Engineer: The target is a bacterial addiction module antidote protein of the HigA family.

Its sequence is: MKMHNPPHPGEILREMYLAPLDLSVTRAAEGLGVTRKALSELVNGHTDVSRDMAIRLAKAFPKTDIRFWLDLQLQYDTWQAEQRAGSIKVNPFSAPLAPA

The starting binder, a nanobody numbered sequentially along its chain, is: EVQLVESGGGVVQPGGSLRLSCAASGFTRSDRLMSWVRQAPGKGPEWVSSISNDGESSLYADSVKGRFTISRDNSKNTLYLQMNSLRPEDTALYYCAKEFNYVRLGEYSSQGTLVTVSS

Structure prediction before any mutation:
Amino acid sequence: MKMHNPPHPGEILREMYLAPLDLSVTRAAEGLGVTRKALSELVNGHTDVSRDMAIRLAKAFPKTDIRFWLDLQLQYDTWQAEQRAGSIKVNPFSAPLAPA
Amino acid sequence: EVQLVESGGGVVQPGGSLRLSCAASGFTRSDRLMSWVRQAPGKGPEWVSSISNDGESSLYADSVKGRFTISRDNSKNTLYLQMNSLRPEDTALYYCAKEFNYVRLGEYSSQGTLVTVSS
């Protein structure tokens, strides 16, 4: 199911998971076992949720799961792809003509 | 087992206001982030707003920011959406969802509440 104009997963992480716990990017990165730069790029919407990051987030926030984070990324990517689709031109492949 | 029941929709003129409610049962919602999602005719679902488990943090889609306010009353296990300055493009079926489970909307017993904004 494609979402219309969904938020970036990093915005969700920052505003709805880190902020309520008063967790800085620095402290959250330490707890997640990632560099501050990696987490900063994610929460600012510059990078994707990777499989590795989804595992780490699911462990850090156990009321979520791996699929939750990957689904957020998928819906964001689908919307971004739809916005760009008109600028990419690919014709459908055609079935071969039936032999006579 | 889990039930989410939306109410408060109706027909309203552009510029009008409505207050939507979502009652939950079958789980403790006070420990969960909650969301509003809407689906306009012929379109996919659109995330509208989310609120943290304690009600202290909220986030809005750009299309509704400044006009809609999400809130919750954890003692009543109820989620609210105050919609002001309504526009025809706000016409949609509105759903509440636990966390971001709107990716899998068909998994909850939820009918939504219809908001129609027409002149």

Where does it sit?

Analyst: Across the target's N-terminal tail and helical stretches around M16 and F68, a largely hydrophobic surface bordered by charges such as K63 and D71. All structures and binding outcomes here are computed, not measured. Each step is compared with the template, the best design so far.

Engineer: How would you characterise the impact of S50R on the bound state?

Analyst: It is predicted to be destabilised. Binder S50, at the base of CDR2, grazes target M16. With arginine the complex cannot be placed reliably; a long, charged side chain probably fits poorly beside that methionine.

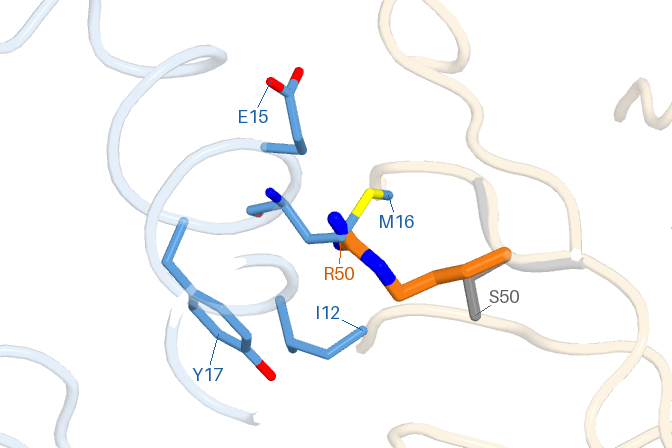
S50R laid onto the earlier pose, with the old side chain gray, the new one orange, and target I12, E15, M16 and Y17 blue. Throughout, dashed lines are the polar contacts of just the one model drawn; the discussion ignores those that don't recur across predictions.

Engineer: I'm thinking about Y102I for the binder. Worth it?

Analyst: Not for binding; no change is expected. This CDR3 residue trades target M3 for M1. Binder W47 replaces P45 against M3, and binder F100 trades target F68 for P7. The hydrophobic contacts seem merely redistributed.

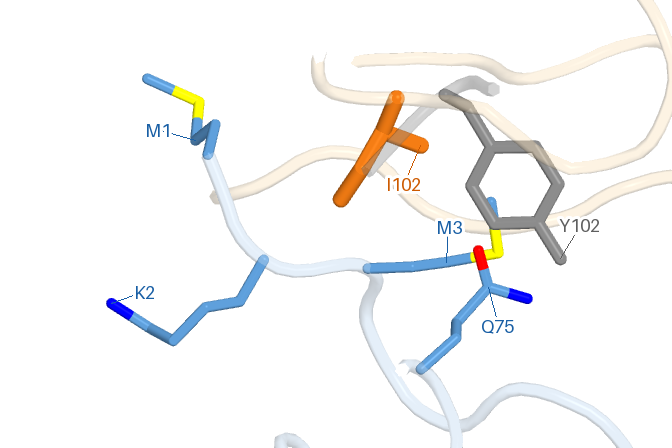
Y102I, with the old binder laid onto the new pose, near target M1, M3 and Q75.

Engineer: Does R32Y make this a weaker binder?

Analyst: No, it is predicted to be stronger, and becomes the template. Binder R32, in CDR1, lies against target K63, putting positive charges together. Tyrosine makes no lasting contact, so the gain probably comes from removing repulsion.

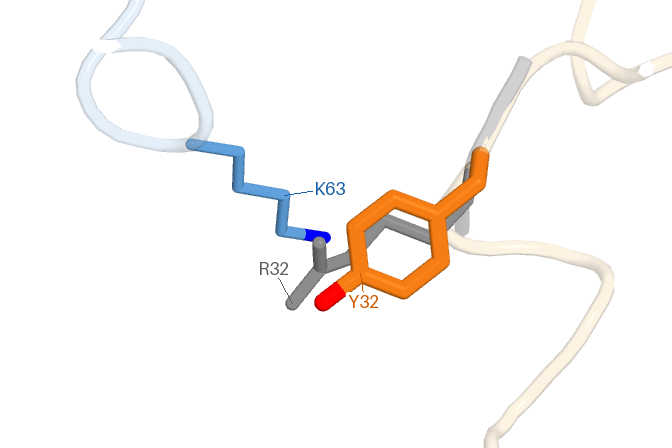
R32Y beside target K63.

Engineer: What does Y102F do to the bound state?

Analyst: It is unaltered in the prediction. Either ring rests against target M3, suggesting that the tyrosine hydroxyl adds little. The template keeps Y102.

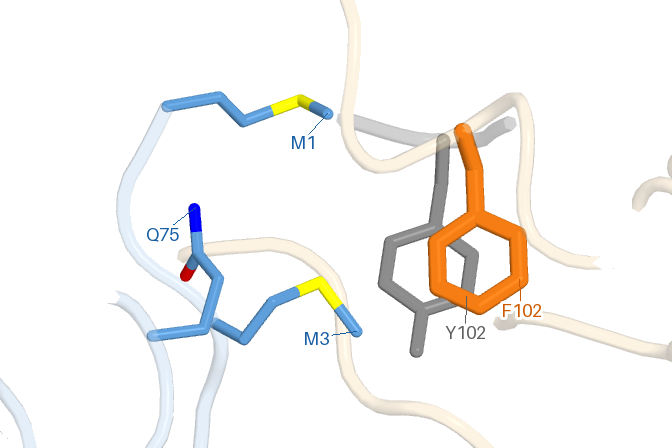
Y102F with target M1, M3 and Q75.

Engineer: Is S52D worth making?

Analyst: Not for binding, which should stay about the same. Serine and aspartate at this CDR2 position both only brush target M16 and P20, and the new charge finds no partner. Binder L59 gains contact with M16, without evident benefit.

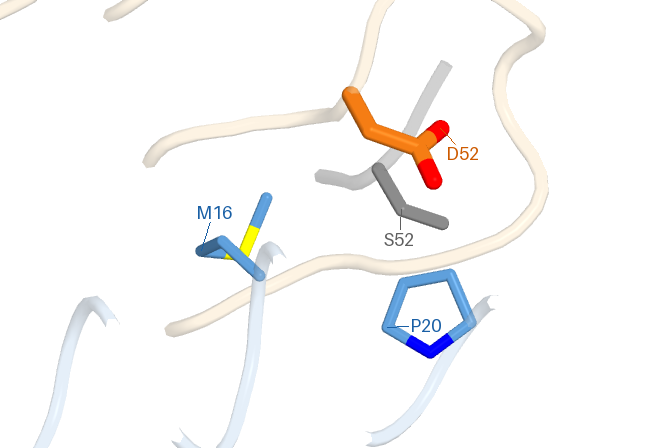
S52D near target M16 and P20.

Engineer: Does R104Q weaken binding?

Analyst: No, predicted binding is unchanged. Binder R104, in CDR3, forms salt bridges with target D65 and D71 but also lies near the positive R67. Glutamine keeps no stable contact, so lost attraction and relieved repulsion may roughly cancel in this template.

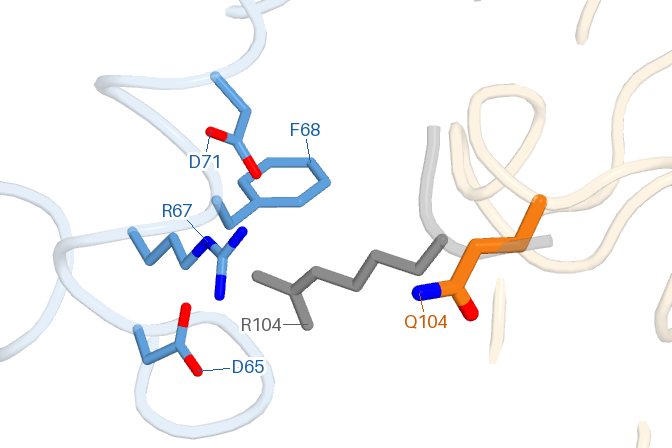
R104Q with target D65, R67, F68 and D71.

Engineer: How does S57G affect the bound state?

Analyst: It is modelled as essentially unaltered. Binder S57, in CDR2, rests on target P20, whereas glycine only skims E15, M16 and P20. Target M3 passes from binder P45 to W47, and binder V103 leaves target Q75. The lost packing appears dispensable here.

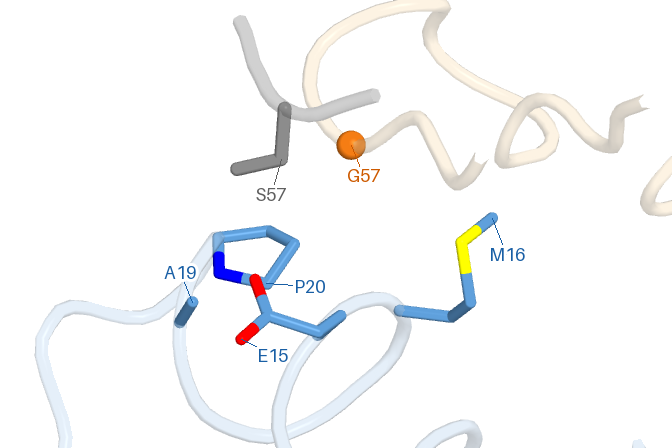
S57G near target E15, M16, A19 and P20.

Engineer: What about I51P? Worth it?

Analyst: Probably not; binding is predicted to fall sharply. Binder I51 hardly reaches target M16, yet proline leaves no dependable binding arrangement. Proline restricts the backbone and lacks an amide hydrogen, so it may distort the strand leading into CDR2.

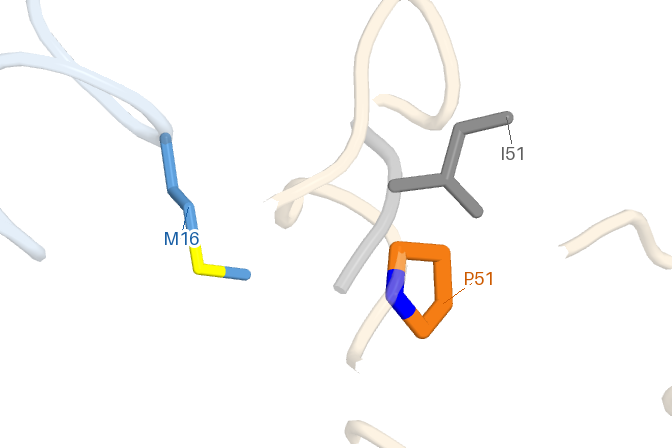
I51P beside target M16.

Engineer: Do L33I, F100Q, V103N and R104V together make a weaker binder?

Analyst: No, computed binding is about the same. Binder I33 keeps leucine's contacts with target M16 and Y17. In CDR3, Q100 retains target I12 and L72 but loses F68, N103 loses D71 and Q75, and V104 gives up both the salt bridges and the repulsion from R67. The contacts don't explain why so much loss is tolerated. The template stays.

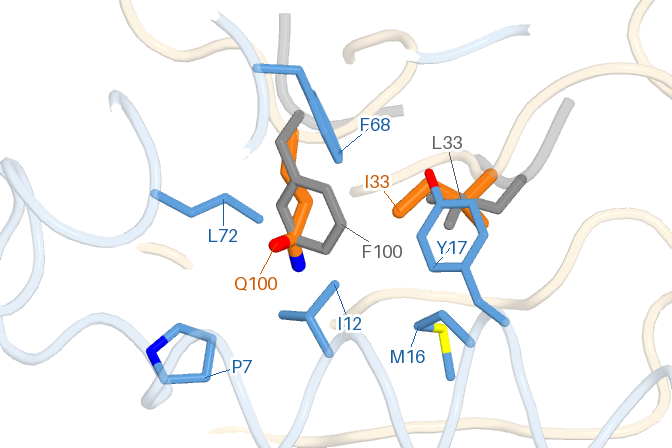
F100Q and L33I with target I12, M16, Y17, F68 and L72.

Engineer: How would you characterise the combined impact of S52L, L59E, Y102M and R104H?

Analyst: The bound state is predicted to be greatly destabilised, with no reliable placement. Binder L59, just past CDR2, lies against target E11 and E15, so glutamate there could be repelled. But the other mutations alter residues facing target P20, M3 and the D65 region, and none can be blamed alone.

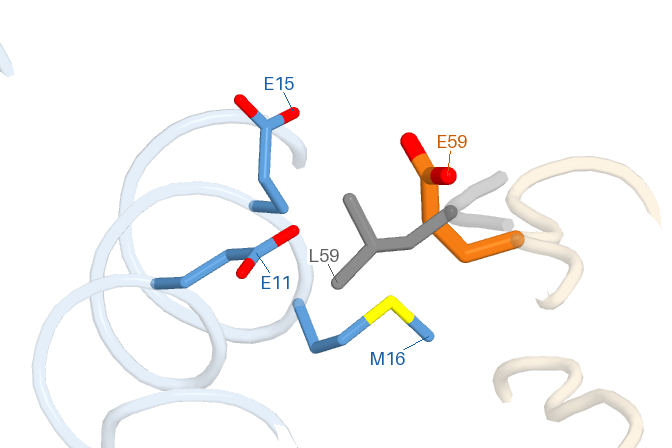
L59E near target E11, E15 and M16.

Engineer: I'm considering E99R. Worth it?

Analyst: Probably not; binding is expected to fall. Binder E99, at the start of CDR3, touches target F68. Arginine keeps that contact and adds a salt bridge to D65 and a hydrogen bond to the K63 backbone. These look favorable and don't account for the loss.

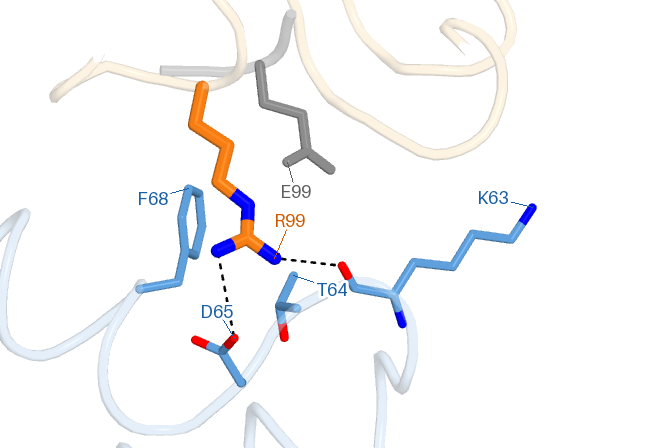
E99R with target K63, T64, D65 and F68.

Engineer: Does D31A weaken the binder?

Analyst: No, predicted binding is unchanged. This CDR1 residue exchanges its packing and salt bridge with target K63 for a hydrogen bond from its own backbone. Binder L59 and R104 also settle against target M16 and R67, respectively, which may help compensate.

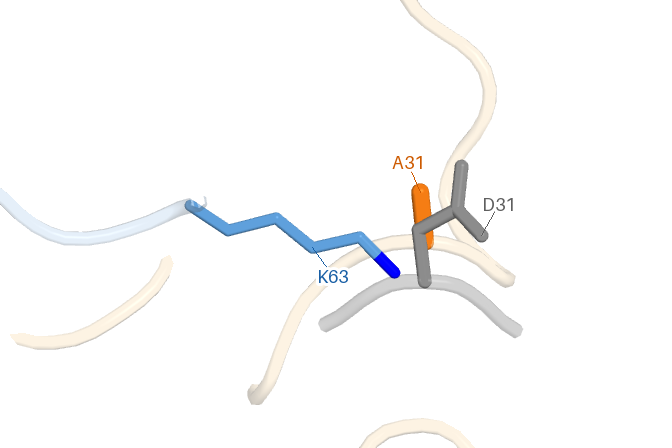
D31A beside target K63.

Engineer: What is the impact of E56S on the bound state?

Analyst: It is predicted to be stabilised, and E56S joins the template. Binder E56, in CDR2, has no persistent contact, and serine just grazes target P20. However, neighbouring binder S57 gains a hydrogen bond to the backbone of target E15. A smaller, uncharged residue may let the loop sit better.

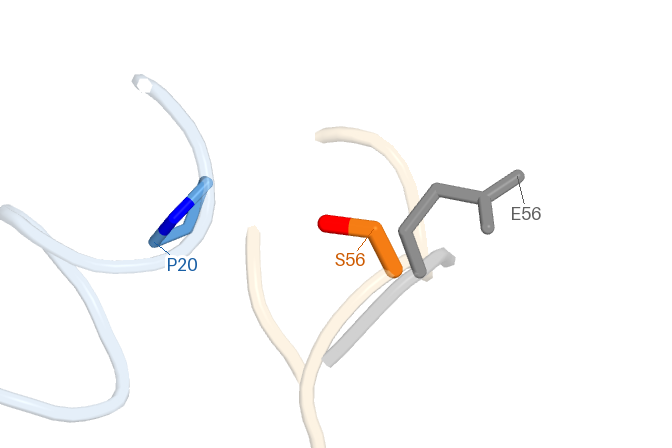
E56S near target P20.

Engineer: Would S58T be worthwhile?

Analyst: Not for binding; no change is expected. Either side chain only brushes target M16. Binder S50 and L59 gain contact with M16, and binder D31 swaps packing against target K63 for a backbone hydrogen bond, to no net effect.

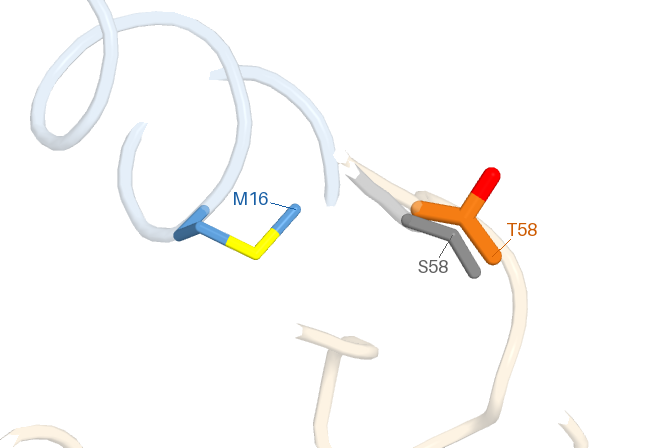
S58T beside target M16.

Engineer: Does S57A make it a weaker binder?

Analyst: Yes, weaker in the prediction. Alanine rests on target P20 but loses the hydrogen bond to the E15 backbone, and binder S52 loses its P20 contact. The hydroxyl probably matters now; glycine is tolerated in the earlier template, which lacks that bond.

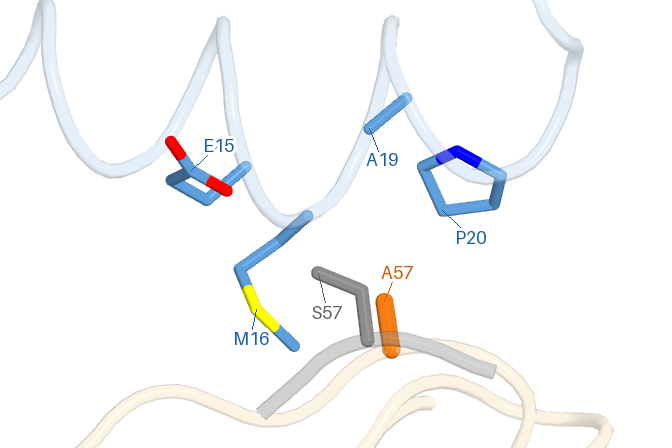
S57A with target E15, M16, A19 and P20.

Engineer: How do L33T, N53D, S58T and V103L together affect the bound state?

Analyst: They are predicted to stabilise it, and all enter the template. Binder V103 only skims target M1 and Q75, while the longer leucine reaches M3, D71, L72 and Q75. In CDR2, D53 forms a salt bridge with target K63, where asparagine has no steady partner. Binder T33 keeps target M16 but releases Y17, which now hydrogen-bonds to binder E99, and T58 still grazes M16. Binder D31 trades packing for a backbone hydrogen bond to K63, and R104 gains a salt bridge with target D71. Added packing and charge pairing are plausible causes, but only S58T has a step to itself, with no effect.

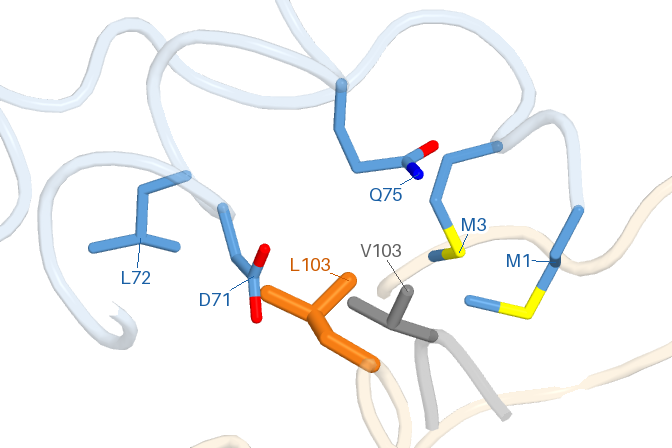
V103L with target M1, M3, D71, L72 and Q75.

Engineer: I'm thinking about R104T. Worth it?

Analyst: Probably not; binding is predicted to drop. Threonine loses arginine's salt bridges with target D65 and D71 and its packing against R67, which apparently outweigh the repulsion here. Since earlier designs tolerate glutamine, and valine in combination, the cost may depend on the template or on the replacement.

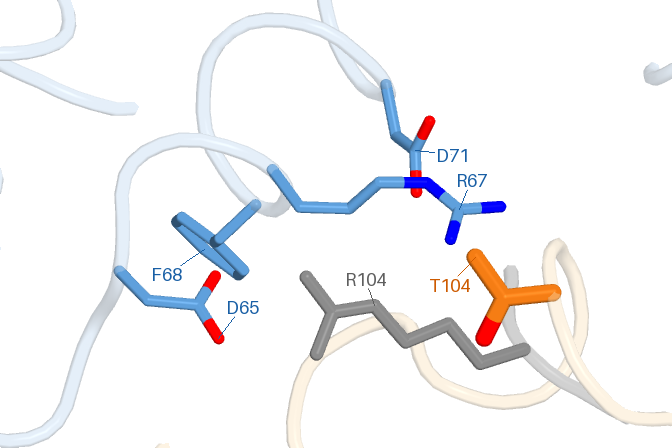
R104T near target D65, R67, F68 and D71.

Engineer: Does S50G weaken binding?

Analyst: Yes, it is predicted to. Binder S50 now sits against target M16, which glycine scarcely reaches. Binder D53 also loses its salt bridge with target K63, and binder L59 its contact with E15. With arginine unfavorable too, this position seems to need a small side chain that still fills the space.

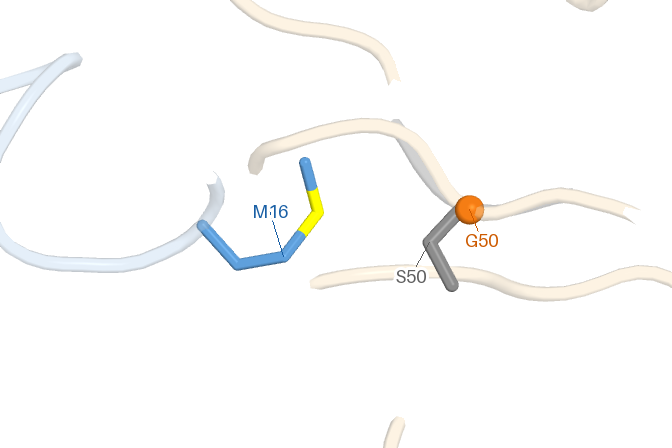
S50G beside target M16.

Engineer: Which design ranks best overall?

Analyst: The one carrying R32Y, L33T, N53D, E56S, S58T and V103L. It is predicted to bind far better than the start, with a confidently modelled interface.

Its sequence is: EVQLVESGGGVVQPGGSLRLSCAASGFTRSDYTMSWVRQAPGKGPEWVSSISDDGSSTLYADSVKGRFTISRDNSKNTLYLQMNSLRPEDTALYYCAKEFNYLRLGEYSSQGTLVTVSS

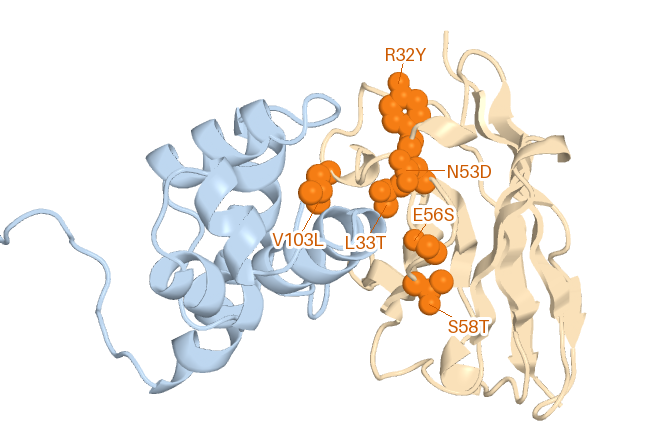
The whole final complex, with the target pale blue, the binder pale orange and side chains that differ from the start as orange spheres.

Engineer: So what does this target want from a binder?

Analyst: The predictions favor a hydrophobic centre with matched charges around it. Binder P45, E46, W47 and Y102 hold the target's tail, with phenylalanine or isoleucine also accepted at 102. Binder F100 covers target I12, F68 and L72, though glutamine is tolerated in one combination, and L103 spans the tail and the helix around L72. Near target M16 and P20, they favor small residues: serine at binder 50 and 56, and a hydroxyl at 57 to reach the E15 backbone.

Around target K63, they favor a neutral residue at binder 32, and the best design adds aspartate at 53. It also does better with arginine than threonine at 104, facing target D65 and D71. They argue against arginine at binder 32, 50 or 99, glycine at 50 and proline at 51, and, less certainly, against an acid at 59 facing target E11 and E15.